Designing an antibody Fv against a secretion system sorting domain

This site poses a problem of mixed chemistry: nonpolar side chains, charged groups and exposed backbone lie close together on strands and loops. A binder must cover the greasy patches without leaving buried polar groups unpaired. The target is a secretion system C-terminal sorting domain-containing protein from Hymenobacteraceae.

Target sequence: MMVAYPIPFSDRTTVEFKSKKGEEYVINLYDMSGTMVKQLKSGKAKANEVVKVEVDGRGIQEGVYLARKISKSGVSSVKLLKKN

Starting Fv: VH: EVQLLESGGGLVQPGGSLRLSCAASGFTLRNKSMSWVRQAPGKGLEWVSSIINNDTDIYYADSVKGRFTISRDNSKNTLYLQMNSLRAEDTAVYYCARYPAFRFGGGKGREVWGQGTTVTVSS VL: QAVLTQPASLSASPGASASLTCTLRSGISVYLNEIYWYQQKPGSPPQYLLRYLDDDYKQQGSGVPSRFSGSKDASANAGILLISGLQSEDEADYYCMIWHNNNRVFGGGTKLTVL

Predicted complex (target, then binder):
């Protein structure tokens, strides 16, 4: 459902999902410790819309991150790997 | 033992400046997400500022933007809050905190708070 | 309008349950927000209790008894902290918090009295 490319990434990566139905969503980024780093994007997707958001990797530490999409219909996630 | 210890509070006149320190022990401050939270006498908690990861994601409450600066010195394992142009409404106990941490896939979170340092802004 | 609204006080008997509400401002959906809960006793810093997004995505704070739990009331657009089997040491101020516009925002707090 939710994908990211590239993995691993250095300067940037893209997180993408296709919305099955129209609904509000947020996409949050968490570090390996589960702490929220930032909210990457929020909005209301139309049915079958492909939503993309860029993750800026400059200045974040190497390691595993989790991008999590939250909507009324559920939660989707993708692991990211920041590598220099 | 994981501890945070705030210092640098005191009495200051409006328009003045103070620099708060938060010394960390029992863990390495480098790349940990940290925040300052304040509590005015008899009032609730108010988030002030956060510094995330490598210091590139820094956030401030609207009430302090342009006047306060969060930073850290990893060699001294210490977080700072530089407070300029202080106002009476900045009077509070200031806590530093490390936000909850756990590994992905479960586990219990632990958030560490200091005991606070008191800032009084008064003529 | 405040981002998070909590009742100022609540009383409950020992052994009973207390249900503390944290209502999000109109336009901010409780479904989209992870609700954090903190306890603060007089003279002490706050203590992290738990965070709750839904039953599949939640976390108990270290050392926090299982009688503390989170939930949501969608019809009220509110997060809920449930404290069951109330004990006298549960008497405290309780705060909710969410991440909103890259800020961490606290509610005004609820003073729980156990009588």
């Amino acid at each position: 459902m939710m994908v990211a490319y590239p993995i691993p990434f250095s300067d940037r990566t893209t997180v993408e999902f296709k919305s099955k139905k129209g609904e509000e969503y947020v996409i949050n980024l968490y570090d390996m410790s589960g702490t929220m780093v930032k909210q990457l994007k929020s909005g209301k997707a139309k049915a079958n819309e492909v939503v993309k958001v860029e993750v800026d990797g400059r200045g974040i530490q190497e390691g595993v991150y989790l991008a999590r999409k939250i909507s009324k219909s559920g939660v989707s996630s993708v692991k990211l790997l920041k590598k220099n | 033992e994981v501890q945070l210890l705030e210092s640098g509070g005191g009495l200051v006149q409006p328009g003045g400046s103070l620099r708060l320190s938060c010394a960390a022990s029992g863990f390495t401050l480098r790349n940990k997400s940290m925040s300052w939270v304040r509590q005015a006498p008899g009032k609730g908690l108010e988030w002030v500022s956060s510094i995330i990861n490598n210091d590139t994601d820094i956030y401030y409450a609207d009430s302090v933007k342009g006047r306060f600066t969060i930073s850290r010195d990893n060699s001294k394992n210490t977080l700072y809050l530089q407070m300029n142009s202080l106002r009476a409404e900045d009077t509070a106990v200031y806590y530093c905190a490390r936000y909850p941490a756990f590994r992905f896939g479960g586990g219990k979170g632990r958030e560490v708070w200091g005991q606070g340092t008191t800032v009084t802004v008064s003529s | 309008q405040a981002v998070l609204t909590q009742p100022a006080s609540l009383s409950a008997s020992p052994g009973a349950s207390a249900s503390l509400t944290c209502t999000l401002r109109s336009g901010i959906s409780v479904y989209l927000n992870e609700i954090y809960w903190y306890q603060q006793k007089p003279g002490s810093p706050p203590q992290y209790l738990l965070r709750y997004l839904d039953d599949d995505y939640k976390q108990q704070g270290s050392g926090v008894p299982s009688r503390f739990s989170g939930s949501k009331d969608a019809s009220a657009n509110a997060g809920i902290l449930l404290i069951s089997g109330l004990q006298s040491e549960d008497e405290a101020d309780y705060y909710c918090m969410i991440w909103h516009n890259n800020n961490r925002v606290f509610g005004g707090g609820t003073k729980l009295t156990v009588l």

All structures and effects on binding are computed, not measured. The prefixes H: and L: mark the binder's heavy and light chains, each numbered sequentially, and unprefixed residues belong to the target. Each mutant is compared with the parent sequence, the best design so far.

What does H:F104V/L:L32H do? Predicted binding is greatly reduced. In CDR-H3, H:Phe104 lies against Tyr30, Asp31, Met32 and Leu66, whereas valine only grazes Met32. In CDR-L1, L:Leu32 covers Glu24, Tyr25, Val26, Ile70 and Ser71; histidine adds a hydrogen bond to the Glu24 backbone but loses Tyr25 and Ser71. Lost packing at either position could be responsible.

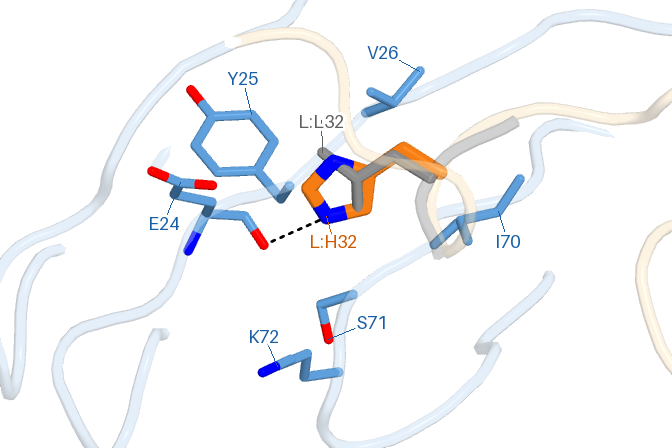
L:L32H near Glu24, Val26 and Ile70, with the old side chain gray, the new one orange and target residues blue. Dashes in these pictures mark polar contacts in a single prediction; a bond that most other predictions lack is treated as absent in the text.

How does H:D57S/L:L32K fare? Predicted affinity decreases. Serine removes the salt bridge between H:Asp57 in CDR-H2 and Lys38, while lysine keeps only Tyr25 and Val26 of the leucine's partners. Both edits plausibly cost something, but this mutant cannot separate them.

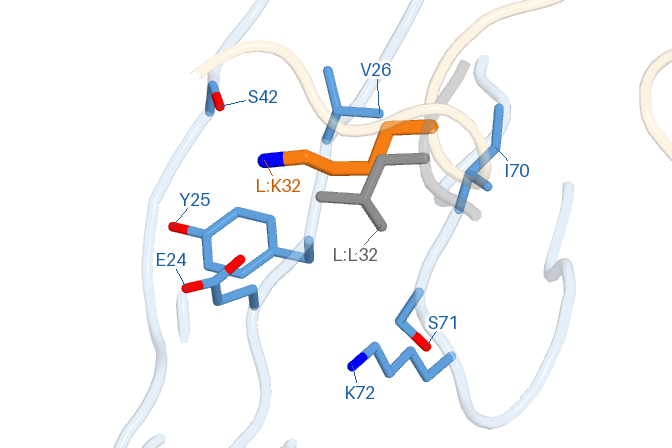
L:L32K near Tyr25, Val26 and Ile70.

What follows from H:S33N/H:F102I? Predicted binding is essentially unchanged, and the parent sequence stays. Asparagine in CDR-H1 hydrogen-bonds to Asp31 and rests on Thr35, both of which serine scarcely reaches. Isoleucine in CDR-H3 loses contact with Gly34 but keeps the backbone-to-backbone hydrogen bond with Ser33.

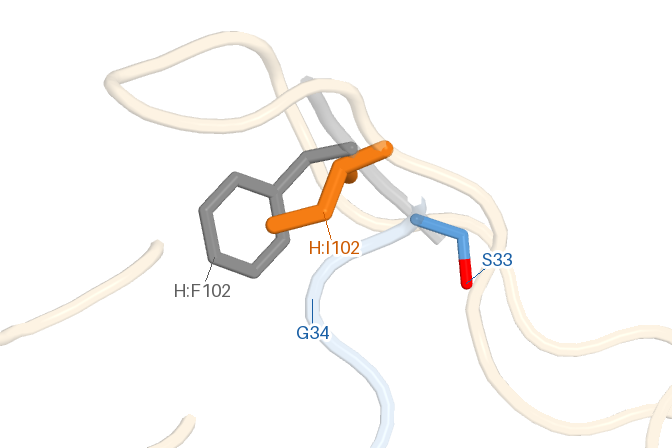
H:F102I beside Ser33 and Gly34.

What happens with H:Y99G in CDR-H3? Predicted binding is improved, and this mutant becomes the parent sequence. Glycine gives up the tyrosine's contact with Thr35, but H:Ser33 now meets that residue, and H:Asn53 reaches Ile60 and bonds to the Gln61 backbone. Removing the ring may let neighboring loops settle against the target.

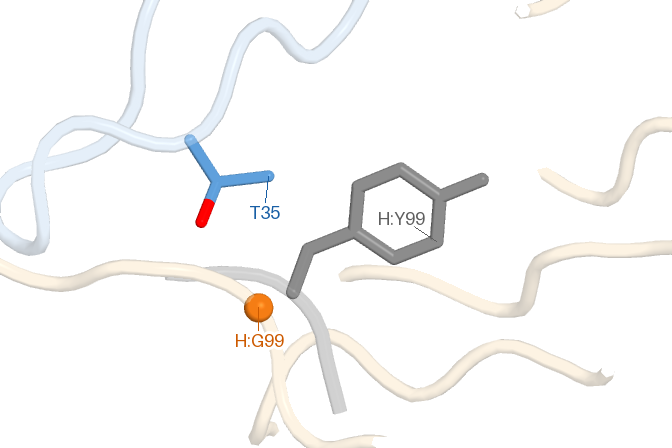
H:Y99G beside Thr35.

How does H:F102V/L:S29H compare? Predicted affinity increases, and both edits are carried forward. Valine preserves the backbone bond with Ser33, while histidine gives an idle CDR-L1 position a hydrogen bond to Glu24. Elsewhere, L:Glu34 bonds to Tyr30 and the L:Trp99 backbone to Gln39. These polar links may explain the gain, though neither edit can be credited alone.

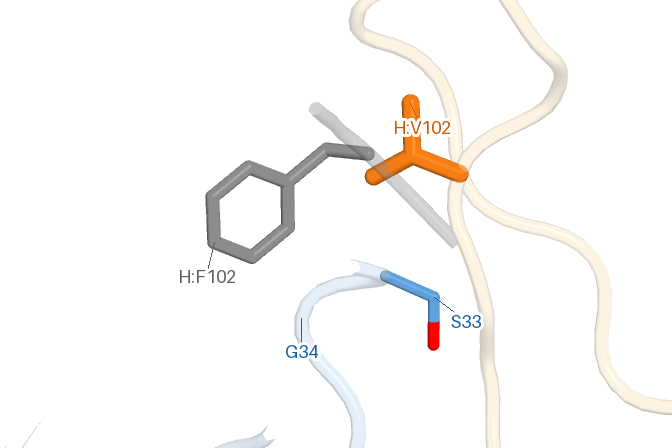
H:F102V beside Ser33 and Gly34.

What is the effect of H:A101G/L:R51N? The pair is predicted to weaken binding. Alanine and glycine in CDR-H3 both merely brush Ser33 and Thr35. The framework residue L:Arg51, however, hydrogen-bonds to the Gly34 backbone, which the shorter asparagine does not. That loss, or added flexibility from glycine, may be the cause.

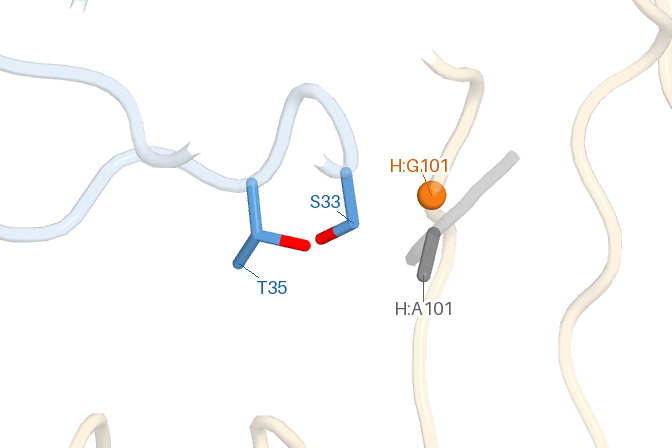
H:A101G near Ser33 and Thr35.

What does L:N102E do in CDR-L3? The modelled interface deteriorates. L:Asn102 sits against Gln39, with hydrogen bonds involving the backbone of each. Glutamate holds no steady contact, and the bond from L:Trp99 to Gln39 also disappears. Unlike an amide, its carboxylate cannot donate a hydrogen bond.

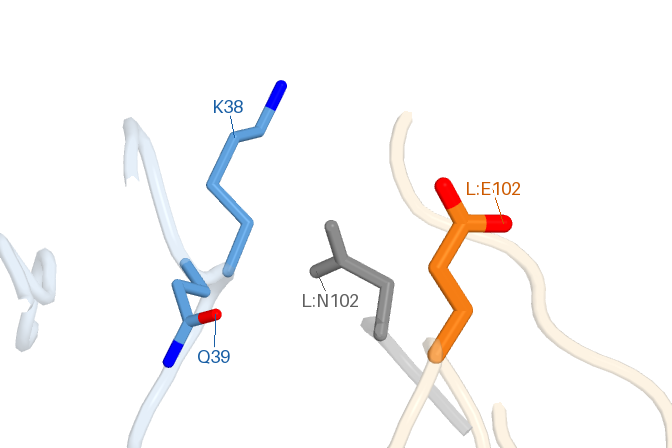
L:N102E near Lys38 and Gln39.

And L:N102V? Predicted affinity decreases sharply. Valine, branched and nonpolar, hardly meets Gln39. The backbone bonds from L:Trp99 to Gln39 and from H:Val102 to Ser33 are lost too, suggesting a disturbance beyond one loop.

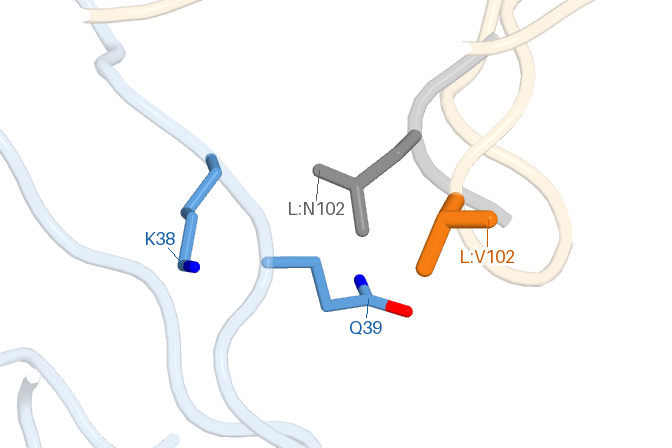
L:N102V near Lys38 and Gln39.

What about L:N102S? Predicted binding is again greatly reduced. Serine only skims Gln39, and both L:Trp99 and L:Asn101 lose their backbone bonds to it. Polarity alone seems insufficient: the position probably needs the reach and geometry of asparagine's amide.

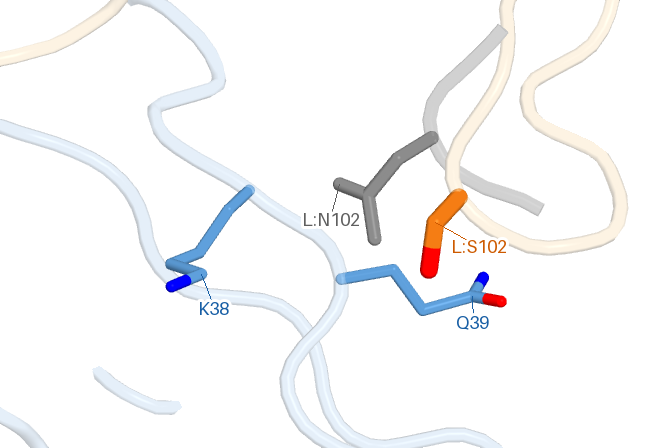
L:N102S near Lys38 and Gln39.

How does H:N53R/L:Y31F turn out? The modelled interface deteriorates markedly. Arginine in CDR-H2 trades contact with Ile60 for a salt bridge to Asp31, a hydrogen bond to Gln61 and packing against Val37. Phenylalanine in CDR-L1 keeps Lys72 but loses Ser71, and the bond from L:Trp99 to Gln39 goes. The contacts do not readily explain so large a drop.

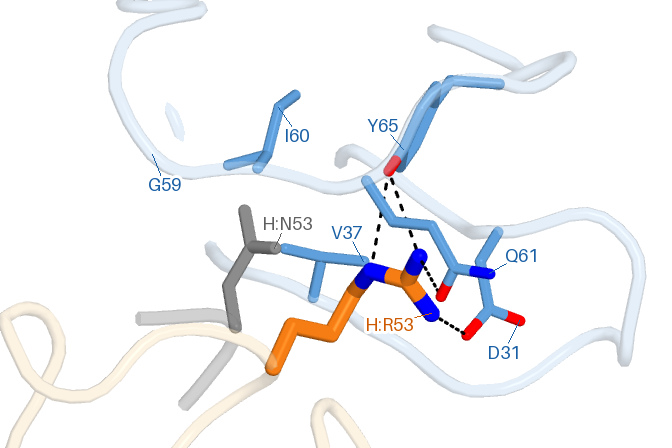
H:N53R among Asp31, Val37, Ile60 and Gln61.

What comes of H:N31Y in CDR-H1? Predicted binding is about the same, so the edit is not kept. Tyrosine retains the asparagine's contact with Gln61 and extends to Ile60, but the extra coverage brings no evident benefit.

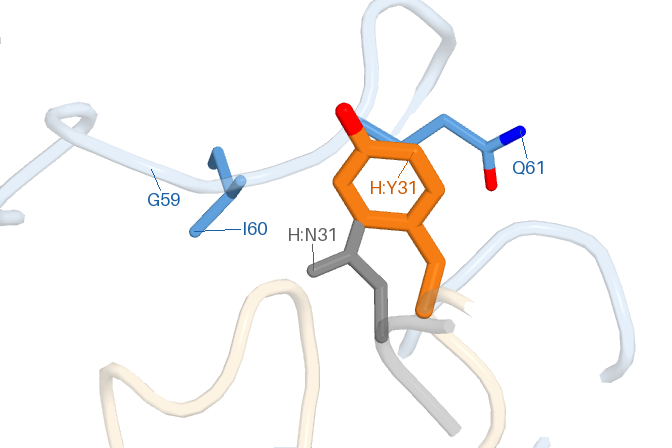
H:N31Y near Gly59, Ile60 and Gln61.

What does L:L32D/L:N102F do? It is predicted to weaken binding severely. The mutant cannot be placed reliably on the target, so its contacts are unknown. Aspartate would bring charge to the nonpolar Val26 and Ile70, and phenylalanine would remove the amide that pairs with Gln39; either could be costly.

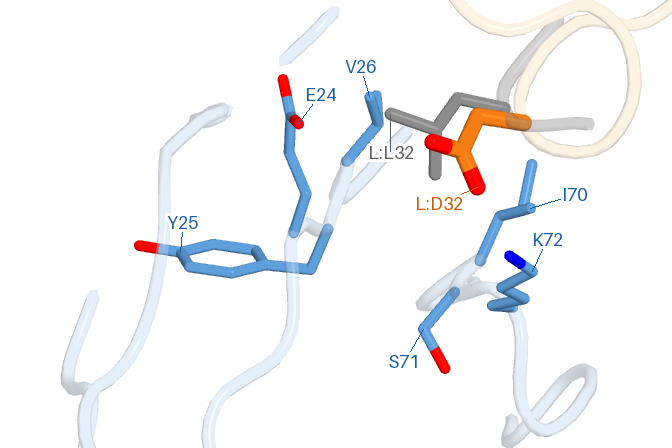
L:L32D laid onto the parent sequence's pose, near Glu24, Val26 and Ile70.

How does H:I52V in CDR-H2 fare? Predicted affinity decreases. Both side chains touch Val37, but the backbone bonds from H:Pro100 to Thr35 and from L:Trp99 to Gln39 vanish, while H:Asn54 gains a bond to Gly59. The smaller side chain may subtly shift how the Fv sits.

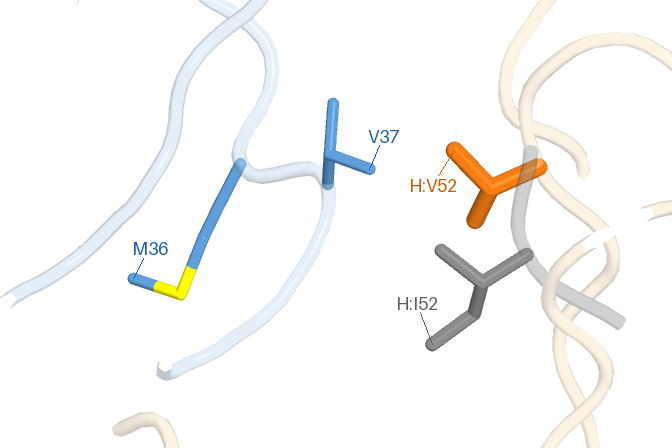
H:I52V beside Met36 and Val37.

What happens with L:N101S in CDR-L3? Predicted binding is reduced. The position loses its backbone bond to Gln39, as do L:Trp99 and L:Asn102. Although this asparagine meets the target through its main chain, its side chain may help shape the loop.

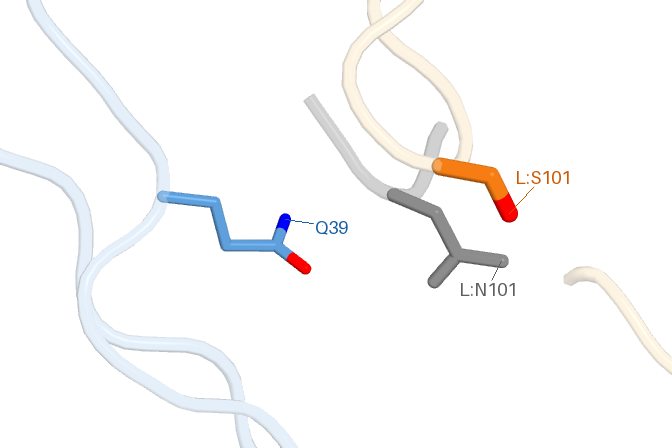
L:N101S beside Gln39.

What does L:Y31F do alone? It is predicted to weaken binding. Without its hydroxyl, the ring still lies on Lys72 but loses Ser71, which suggests that this contact is useful. The decline is smaller than with H:N53R/L:Y31F, implying that the arginine adds a penalty there.

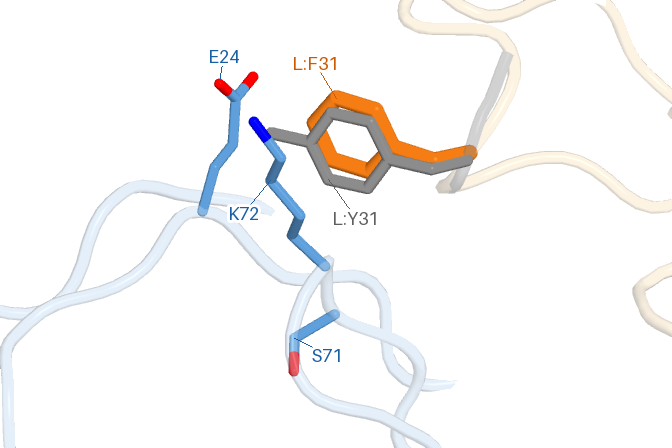
L:Y31F near Glu24, Ser71 and Lys72.

How does H:S33V/H:N54S compare? The modelled interface improves, and this mutant becomes the parent sequence. Where H:Ser33 makes only glancing contact, valine nestles against Thr35 and Val37. In CDR-H2, serine gives up the asparagine's contact with Gly59. Better nonpolar packing is a plausible explanation, although neither edit is tested alone.

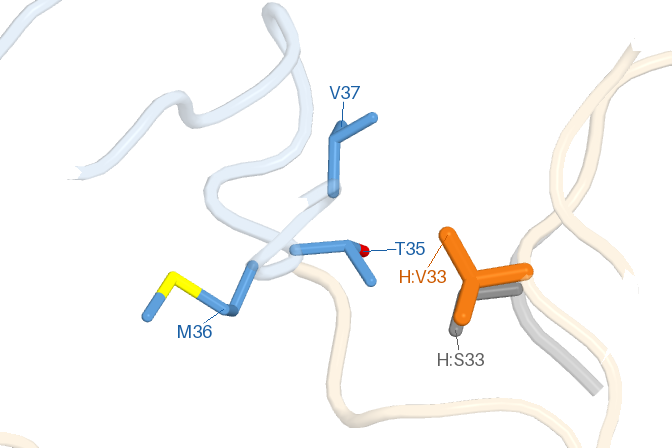
H:S33V near Thr35, Met36 and Val37.

What is the effect of L:L32V/L:Y57F? Predicted affinity decreases. Valine keeps Tyr25, Val26 and Ile70 but falls short of Glu24 and Ser71, and L:Tyr31 also loses Ser71. Phenylalanine in CDR-L2 retains the tyrosine's contacts with Arg68 and Val75. The contacts point toward the shorter valine, but the missing hydroxyl may also matter.

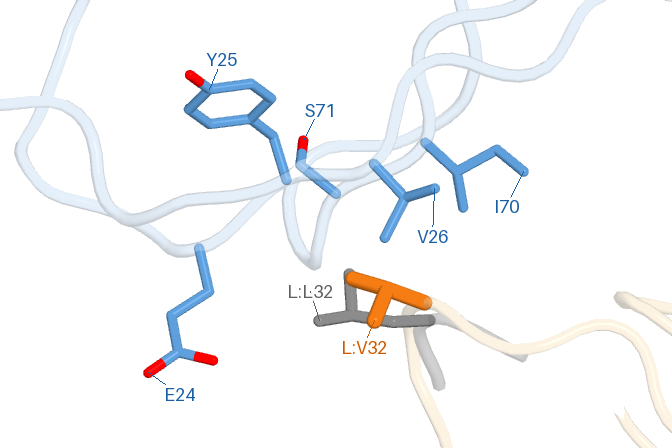
L:L32V near Glu24, Val26, Ile70 and Ser71.

The best design overall carries H:S33V/H:N54S/H:Y99G/H:F102V/L:S29H. Its predicted binding is greatly improved over the start, and its interface is modelled with confidence.

Final Fv: VH: EVQLLESGGGLVQPGGSLRLSCAASGFTLRNKVMSWVRQAPGKGLEWVSSIINSDTDIYYADSVKGRFTISRDNSKNTLYLQMNSLRAEDTAVYYCARGPAVRFGGGKGREVWGQGTTVTVSS VL: QAVLTQPASLSASPGASASLTCTLRSGIHVYLNEIYWYQQKPGSPPQYLLRYLDDDYKQQGSGVPSRFSGSKDASANAGILLISGLQSEDEADYYCMIWHNNNRVFGGGTKLTVL

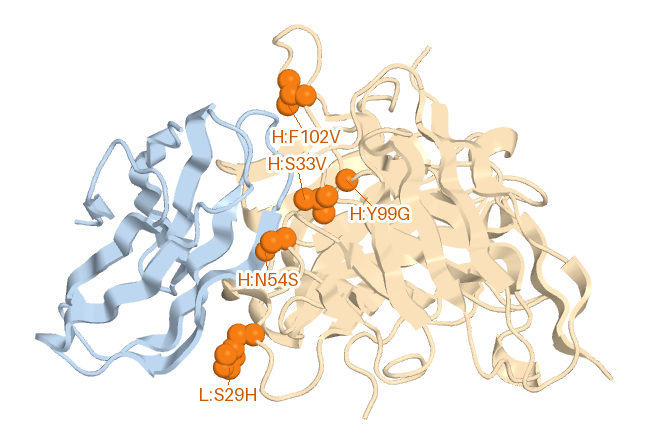
The final complex, with the target pale blue, the binder pale orange and side chains that differ from the start as orange spheres.

On the light chain, the predictions favor leucine at L:32 to span the patch around Val26 and Ile70, tyrosine at L:31 against Ser71 and Lys72, and asparagines at L:101 and L:102 to hold Gln39 alongside L:Trp99. On the heavy chain, they favor isoleucine at H:52 against Val37 and glycine over tyrosine at H:99.

Paired edits give less direct support for a small nonpolar residue at H:33, a hydrogen-bonding partner for Glu24 at L:29, an acid facing Lys38 at H:57 and arginine at L:51. Position H:102 bonds through its backbone and accepts several hydrophobic side chains. The predictions argue against charged or shorter residues at L:32, arginine at H:53 and replacement of either asparagine that engages Gln39.